# Review of a minibinder against a Phyllobacteriaceae HPt domain-containing protein

The starting design was a 63-residue minibinder whose three helices lay against helices and loops of its target, an HPt domain-containing protein from Phyllobacteriaceae.

Starting design: SEEEAEREAKIIAKMMISMLENLLEHGGPGPKPYKEVKNMMARQAKKPGMAERIVKQIRKQIQ

Target, possibly one domain of the full protein: MRKQGAASGRQRCALRDDPLLNIPPSGHGALPISTDPFAPLRQRFLARCADQLAELKAAREGAPLPGNDPLIRLAHSLAGAAGTFGFPEISARASALETLLVDQEDASAIGAALDALIAEIERALK

This is the structural model for those sequences.
């Protein structure tokens, strides 16, 4: 009987969502909807998203492409922070943008990824 | 002791907050700081009452 071989370790692929920082009601559900003790840090993350939105829009309007180390760093940082603070859609879009930039994909693909990321950030801010 | 556990929770909470603040300010060089906080909480959750103490300290120190 192969019961719970969970001893084989950390399998769940939950790396995108940090259970600690996106604390689910651990099966009890006794706490209010938002019980995240890191909520103030999440608010600081959103404030930084508002600042980064301006940078993303400037990148969309200006030079589109490769060798754009600041944009790669922004996308990388945003993907990590967004996943940490409970915005998986932003994280996914930022990761996609980073990959396209690193792989030096064409301007059309990078532009579409920028538009998608901008839209997700605007949704989170409002 | 209860006093010892509370002091330990205070230190752990401070470390977790500092790691996440650094991630927030400088971005991640990868998943390590994020994974470390997750692993720290998972280890502490095995101790009776420690996860609750750490969460309480996080709320206190952030505010």
């Amino acid at each position: 009987m192969r019961k719970q071989g969970a001893a084989s370790g950390r399998q769940r692929c939950a790396l995108r969502d940090d259970p600690l920082l996106n604390i689910p009601p651990s099966g009890h559900g006794a706490l209010p909807i938002s019980t995240d003790p890191f909520a103030p840090l999440r608010q600081r993350f959103l404030a930084r998203c508002a600042d980064q939105l301006a940078e993303l829009k400037a990148a969309r309007e200006g030079a589109p492409l490769p060798g754009n180390d600041p944009l790669i760093r922004l996308a990388h940082s945003l993907a990590g922070a967004a996943g940490t603070f409970g915005f998986p859609e932003i994280s996914a879009r930022a990761s996609a943008l980073e990959t396209l930039l690193v792989d030096q994909e064409d301007a059309s693909a990078i532009g579409a990824a920028l538009d998608a990321l901008i839209a997700e950030i605007e949704r989170a801010l409002k | 002791s209860e006093e010892e556990a509370e002091r330990e929770a205070k230190i752990i909470a401070k470390m977790m907050i500092s790691m996440l603040e650094n991630l927030l300010e400088h971005g991640g060089p990868g998943p390590k700081p994020y994974k470390e906080v997750k692993n720290m909480m998972a280890r502490q959750a095995k101790k009776p009452g420690m996860a609750e103490r750490i969460v309480k300290q996080i709320r206190k120190q952030i505010q």

On binder helix 1, Leu20, Leu23 and Leu24 covered a largely nonpolar patch around target Phe38, Leu41, Phe45, Thr84 and Phe85, while Glu21 and Glu25 formed salt bridges at target Arg44 and Arg48. Helix 2 met the loop around target Asp18 and target Leu20, and helix 3 rested on the stretch around target Pro37.

All structures and binding effects described here were computed, and it would take experiments to confirm them. Each candidate was made from and compared with the best design so far, called the reference. Residues belong to the binder unless marked as the target's.

## 1. Tyr34Met

Tyr34, on helix 2, lay against target Leu15, Asp18 and Thr84 and hydrogen-bonded to the backbone of target Leu15 and Asp18. Carrying Tyr34Met, the modelled complex appeared more stable than the starting one, and this candidate became the reference.

Met34 kept only the contact with target Thr84, and Glu25 lost its salt bridge to target Arg44. These losses do not explain the gain, though a flexible side chain may have fitted more easily than the ring.

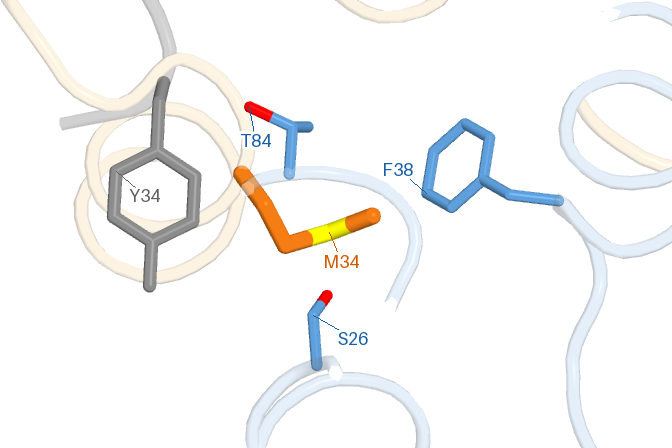
Tyr34Met near target Ser26, Phe38 and Thr84, with the old binder laid onto the new pose, the old side chain gray, the new one orange and target residues blue. In every panel, a dashed line is a polar contact in that particular model; the discussion ignores those that don't recur across predictions.

## 2. Leu24Tyr

Leu24, on helix 1, nestled against target Arg44 and Phe45, and its backbone hydrogen-bonded to target Arg48. Leu24Tyr pushed predicted binding sharply downward.

The candidate could not be placed reliably on the target, so its contacts were unknown. A site suited to leucine probably lacked room for a larger, rigid ring with a polar tip.

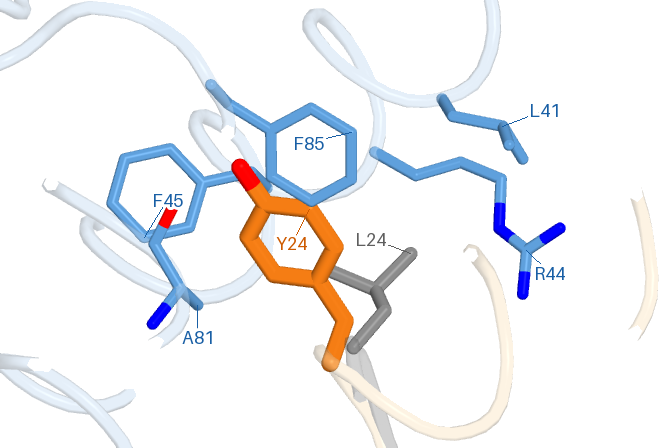
Leu24Tyr laid onto the reference pose, among target Leu41, Arg44, Phe45, Ala81 and Phe85.

## 3. Lys38Ser

Lys38, on helix 2, only brushed target Leu20, Ile23, Pro24 and Pro25. It seemed that Lys38Ser, when placed in the reference, was unfavorable to predicted binding.

The binder shifted, leaving Ser38 grazing target Asp18 and Pro19. Contacts this faint explain little, but serine's weak preference for helices may have contributed.

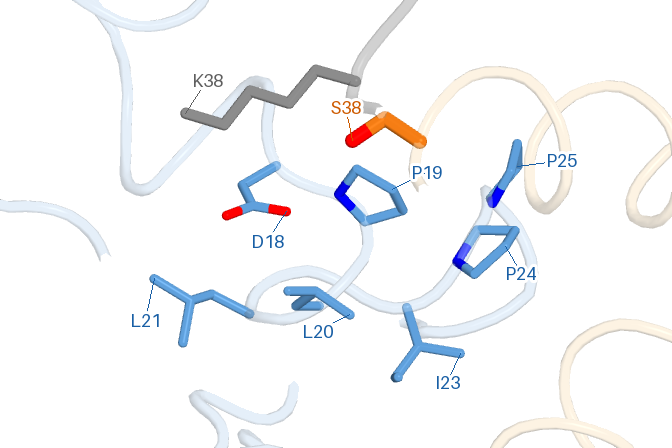
Lys38Ser beside target Asp18, Pro19, Leu20, Leu21, Ile23, Pro24 and Pro25.

## 4. Leu20Val and Lys46Arg

Binder Leu20 sat against target Phe38 and Leu41, whereas Lys46, on helix 2, had no lasting contact. Carrying Leu20Val and Lys46Arg, the modelled complex appeared less stable than the reference.

The binder took a different pose, with Val20 on target Leu41 and Phe85 and Arg46 still unengaged. Valine may have been too short to reach target Phe38, although neither mutation was tested alone.

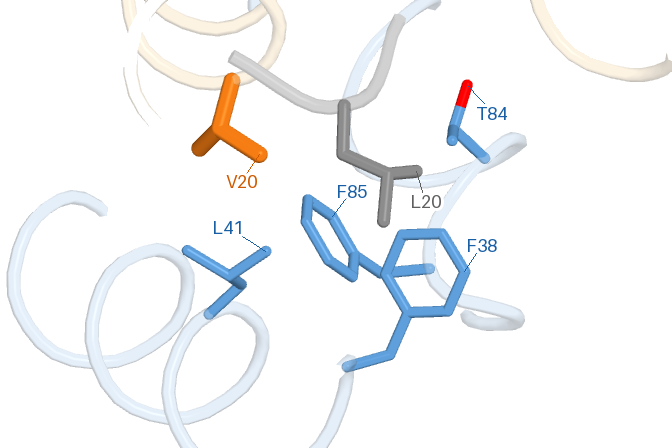
Leu20Val with target Phe38, Leu41, Thr84 and Phe85.

## 5. Ala45Lys

Ala45, on helix 2, made only glancing contact with target Asp18. Basically, Ala45Lys pushed computed binding downward.

Lys45 found no steady partner, and the pose shifted, bringing binder Leu20 onto target Phe85. The nearby aspartate yielded no salt bridge, and the contacts leave the decline unexplained.

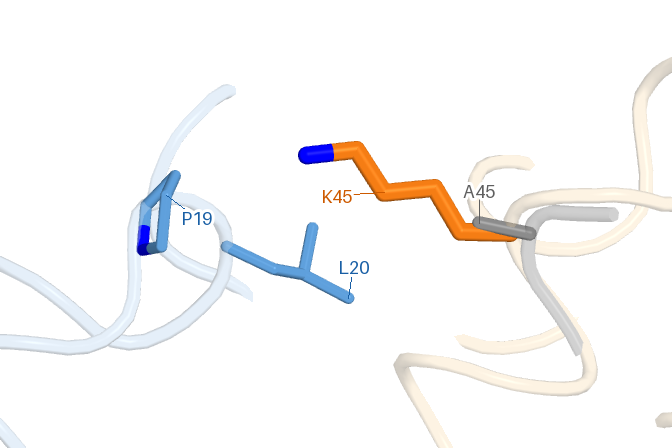
Ala45Lys near target Pro19 and Leu20, with the old binder laid onto the new pose.

## 6. Met34Ser

Met34 rested on target Thr84. Placed in the reference, Met34Ser seemed unfavorable to predicted binding.

Ser34 held no contact, and as the binder moved, Val37 left target Phe38 while Met16 met target Leu20, Ile23 and Phe38. A long, helix-friendly side chain at position 34 may help keep helix 2 seated.

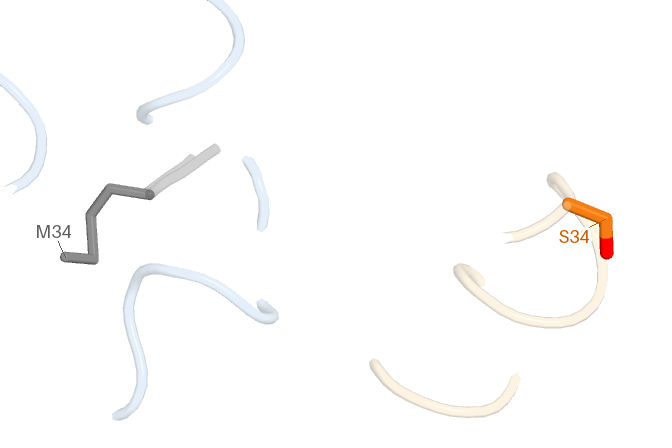
Met34Ser, with the old binder laid onto the new pose and no target residue close enough to draw.

## 7. Glu52Asp

Glu52, on helix 3, had no persistent contact with the target. Carrying Glu52Asp, the modelled complex appeared about as stable as the reference, and the mutation was not kept.

Asp52 was equally unengaged, although Glu25 regained its salt bridge to target Arg44. Shortening a side chain outside the interface while keeping its charge presumably mattered little.

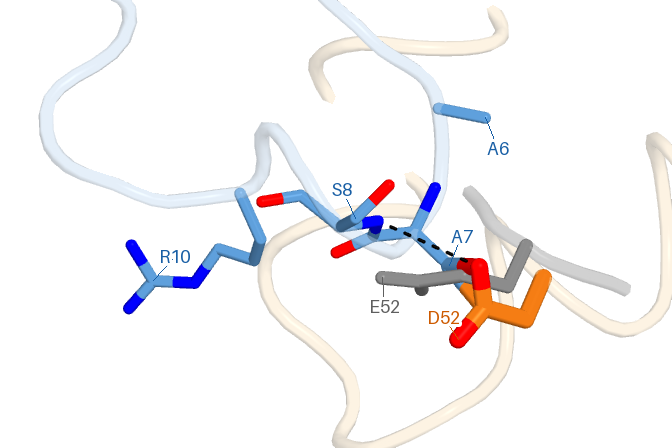
Glu52Asp with target Ala6, Ala7, Ser8 and Arg10.

## 8. Ile62Leu

Ile62, at the end of helix 3, lay against target Phe38, Pro40 and Leu41. Ile62Leu pushed predicted binding upward and joined Tyr34Met in the reference.

Leu62 kept the same partners, but the pose adjusted: Lys38 now lay against target Asp18 and formed a salt bridge with it, and Val55 reached target Ile23. Moving the side chain's branch away from the backbone may have let the whole binder settle more snugly.

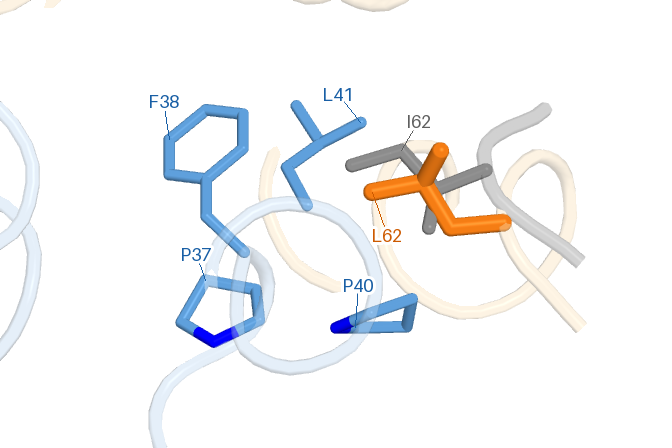
Ile62Leu against target Pro37, Phe38, Pro40 and Leu41.

## 9. Leu62Tyr

Leu62 occupied the nonpolar patch formed by target Phe38, Pro40 and Leu41. It seemed that Leu62Tyr was strongly unfavorable to predicted binding.

Tyr62 kept target Pro40 and Leu41 but lost target Phe38. Glu21 gained contact with target Leu41, while the Lys38 salt bridge and the contact between Val55 and target Ile23 disappeared. The ring was probably too bulky to preserve the previous seating.

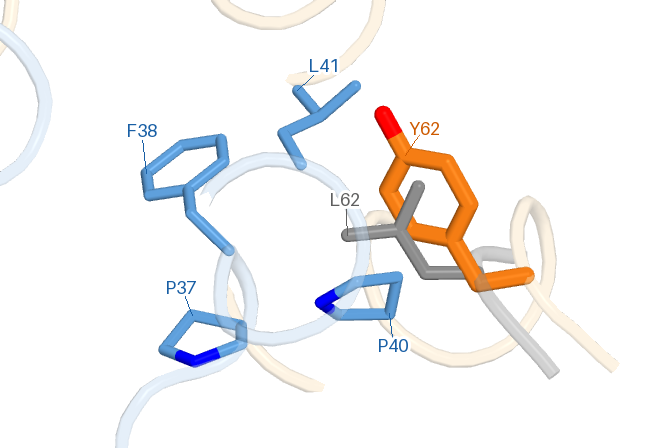
Leu62Tyr against target Pro37, Phe38, Pro40 and Leu41.

## 10. Ala45Leu

In this reference, Ala45 had no steady partner on the target. Carrying Ala45Leu, the modelled complex appeared less stable than the reference.

Leu45 found no partner either. In the shifted pose, binder Leu20 gained target Phe85, but Lys38 parted from target Asp18 and Val55 from target Ile23. Since lysine also fared worse here, larger side chains may disturb the pose indirectly.

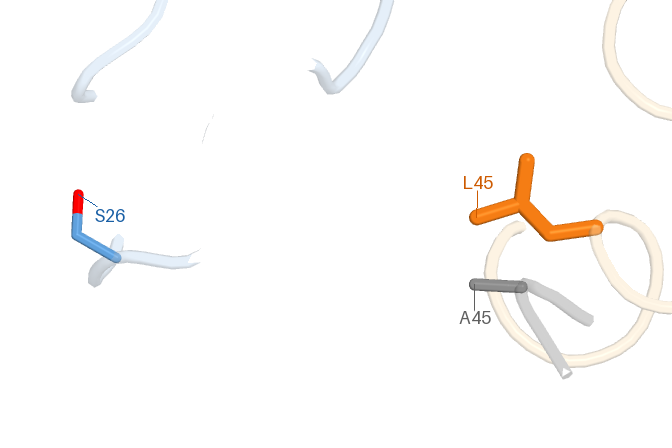
Ala45Leu near target Ser26.

## 11. Arg59Gly

Arg59, on helix 3, leaned on target Pro37. Basically, Arg59Gly pushed predicted binding downward.

Gly59 made no lasting contact, and the binder shifted, separating Met41 from target Leu20 and Val55 from target Ile23. Glycine's flexibility may have loosened the helix, which could matter more than the lost proline contact.

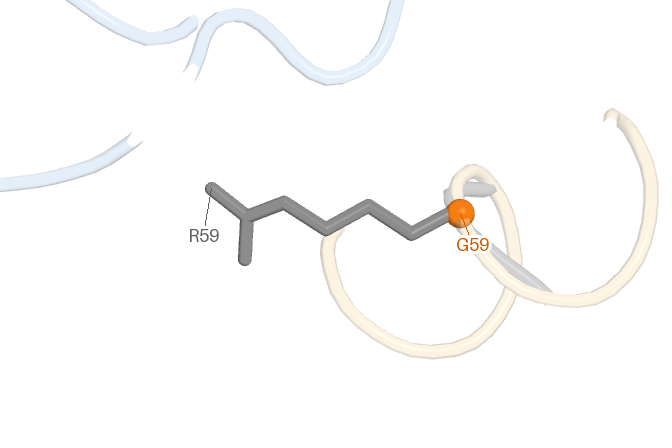
Arg59Gly, with the old binder laid onto the new pose and no target residue near enough to show.

## 12. Met34Arg

Met34 still rested on target Thr84. Placed in the reference, Met34Arg seemed inconsequential for predicted binding, and methionine stayed.

Arg34 had no steady contact. The pose shifted, and Val37, Lys38 and Val55 lost packing against target Phe38, Asp18 and Ile23, respectively. Met16 may have compensated by reaching target Leu20, Leu21 and Ile23. Arginine's length and helical preference might explain why it was tolerated when serine was not.

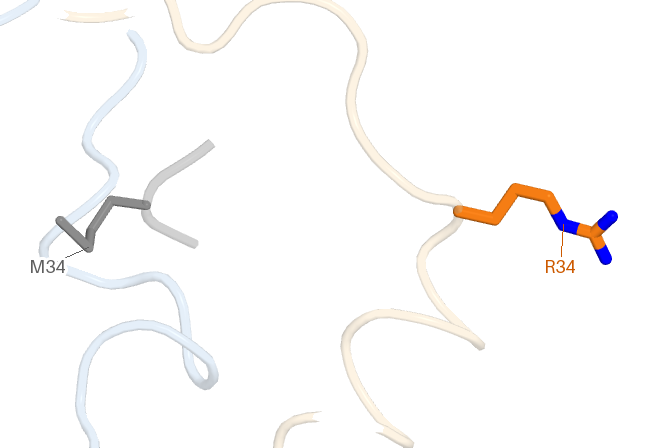
Met34Arg, with the old binder laid onto the new pose and no target residue within drawing range.

## 13. Lys38His

Lys38 lay against target Asp18 and paired with its negative charge. Carrying Lys38His, the modelled complex appeared about as stable as the reference, which was retained.

In a shifted pose, His38 rested on target Leu20 and Leu21. Packing by the ring plausibly made up for the salt bridge, suggesting that this loop can be engaged in more than one way.

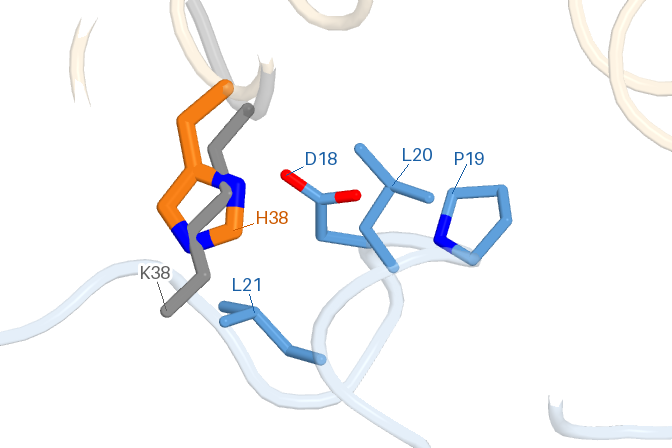
Lys38His beside target Asp18, Pro19, Leu20 and Leu21.

## 14. Ala45Leu and Arg59Glu

Ala45 had no regular contact, while Arg59 lay on target Pro37. Together, Ala45Leu and Arg59Glu pushed predicted binding far downward.

The binder moved so that Leu45 met target Pro37 and Glu59 merely grazed target Pro40. Binder Leu20 gained target Phe85, but Val37 and Leu62 both lost target Phe38. Ala45Leu alone had cost less against the same reference, so glutamate probably added to the damage, perhaps by drawing the binder off that phenylalanine.

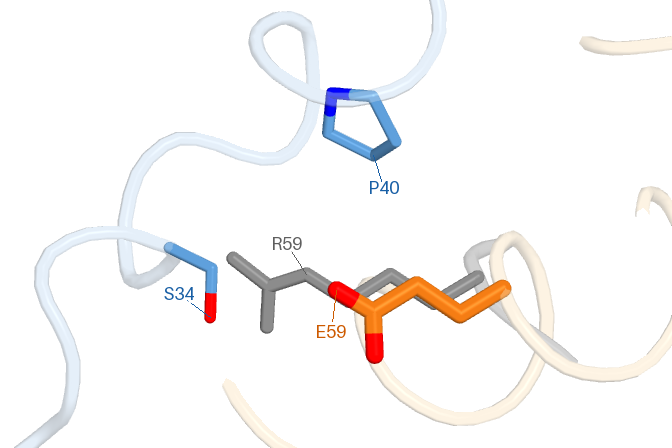
Arg59Glu near target Ser34 and Pro40, with the old binder laid onto the new pose.

## 15. Leu23Ile and Arg59Asn

Leu23, on helix 1, covered target Gly80, Ala81 and Thr84, and Arg59 touched target Pro37. It seemed that Leu23Ile with Arg59Asn was favorable to predicted binding, and both entered the reference.

Ile23 kept target Ala81 and Thr84, while Asn59 only skimmed target Pro37. In the adjusted pose, Met16 reached target Phe38, binder Leu20 reached target Phe85, and Gly30 formed a backbone-to-backbone hydrogen bond with target Thr84. This seating may explain the gain, but neither mutation can be credited alone.

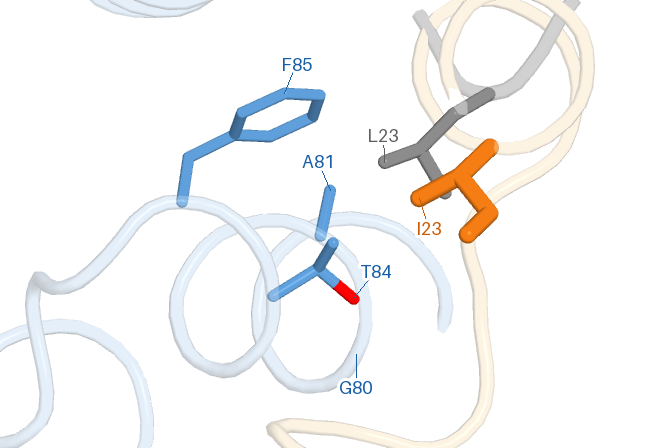
Leu23Ile with target Gly80, Ala81, Thr84 and Phe85.

## 16. Met16Val and Met41Gly

Met16, on helix 1, contacted target Phe38, and Met41, on helix 2, contacted target Leu20. Carrying Met16Val and Met41Gly, the modelled complex appeared far less stable than the reference.

No dependable pose emerged. Replacing both methionines probably removed useful nonpolar surface and may have weakened the helices, but the share of each mutation is unknown.

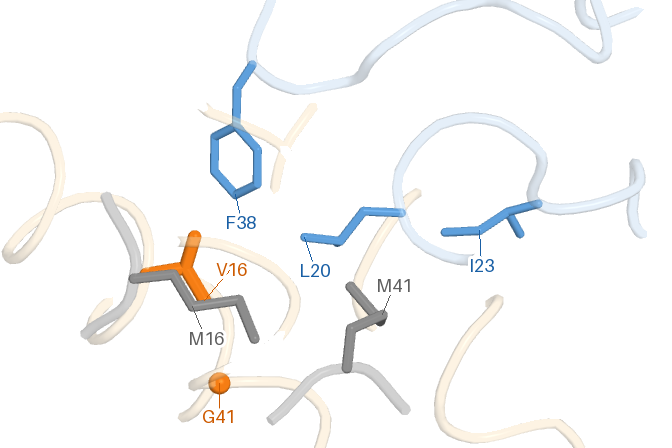
Met16Val and Met41Gly laid onto the reference pose, near target Leu20, Ile23 and Phe38.

## 17. Ile23Ala

Ile23 sat against target Ala81 and Thr84. Ile23Ala left predicted binding basically where it was and was not carried forward.

The pose shifted, and Ala23 retained only target Thr84. A small nonpolar side chain apparently sufficed on this part of the target.

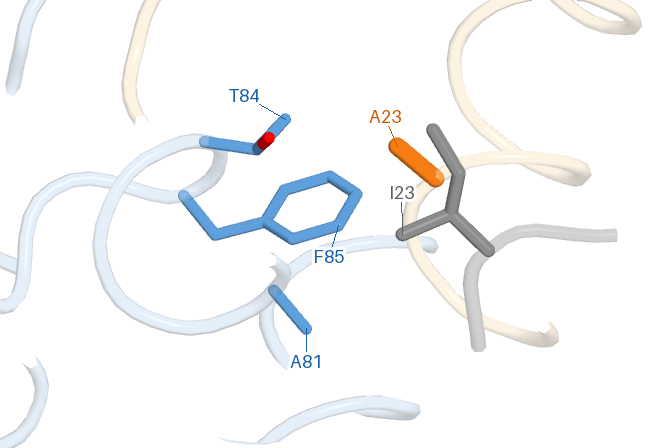
Ile23Ala with target Ala81, Thr84 and Phe85.

## 18. Lys38Asn

Lys38 now lay against target Leu20. Placed in the reference, Lys38Asn seemed inconsequential for predicted binding, and lysine stayed.

Asn38 had no lasting contact, and Met41 also lost target Leu20. These loop contacts may have contributed little in this pose.

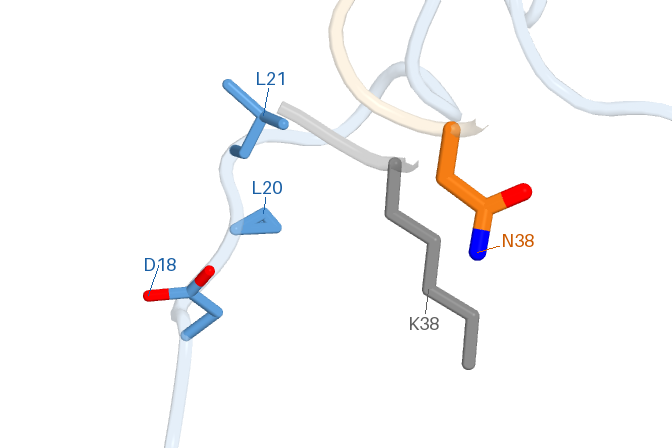
Lys38Asn beside target Asp18, Leu20 and Leu21.

## The best design and what the target wants

Candidate 15 was the best overall. It carried Leu23Ile, Tyr34Met, Arg59Asn and Ile62Leu, and its predicted binding was far better than that of the start, with a confidently modelled interface.

Final design: SEEEAEREAKIIAKMMISMLENILEHGGPGPKPMKEVKNMMARQAKKPGMAERIVKQINKQLQ

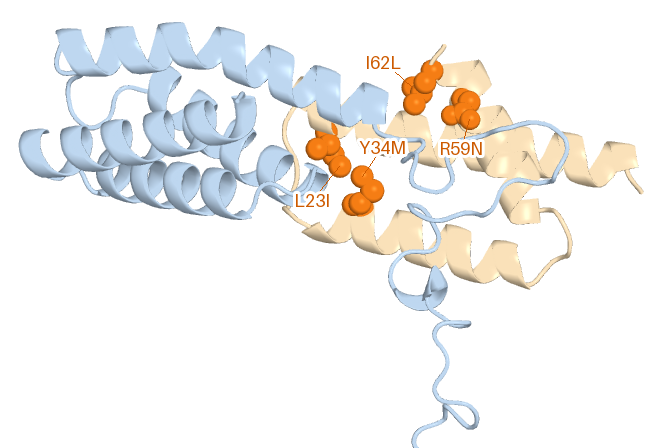
The whole final complex, with the target pale blue, the binder pale orange and the side chains that differ from the start as orange spheres.

The predictions favor aliphatic side chains over target Phe38, Leu41, Phe45 and Phe85, with binder leucines at 20, 24 and 62 carrying the core. Met16, Met34, Val37 and Ile58 extended that packing in the final model, and Met41 met target Leu20. At the rim, Glu21 paired with target Arg44 and Glu25 with target Arg48, while the Gly30 backbone hydrogen-bonded to target Gly80 and Thr84, though no mutation tested these polar contacts directly.

The predictions also favor a long, flexible side chain at 34, where methionine and arginine were comparable, and alanine at 45. They allow isoleucine or alanine at 23, and lysine, histidine or asparagine at 38. Asparagine at 59 was favored as part of a pair with Leu23Ile.

They weigh most heavily against tyrosine at 24 or 62, Met16Val with Met41Gly, and Ala45Leu with Arg59Glu. They also disfavor tyrosine or serine at 34, serine at 38, lysine or leucine at 45, glycine at 59, and Leu20Val with Lys46Arg.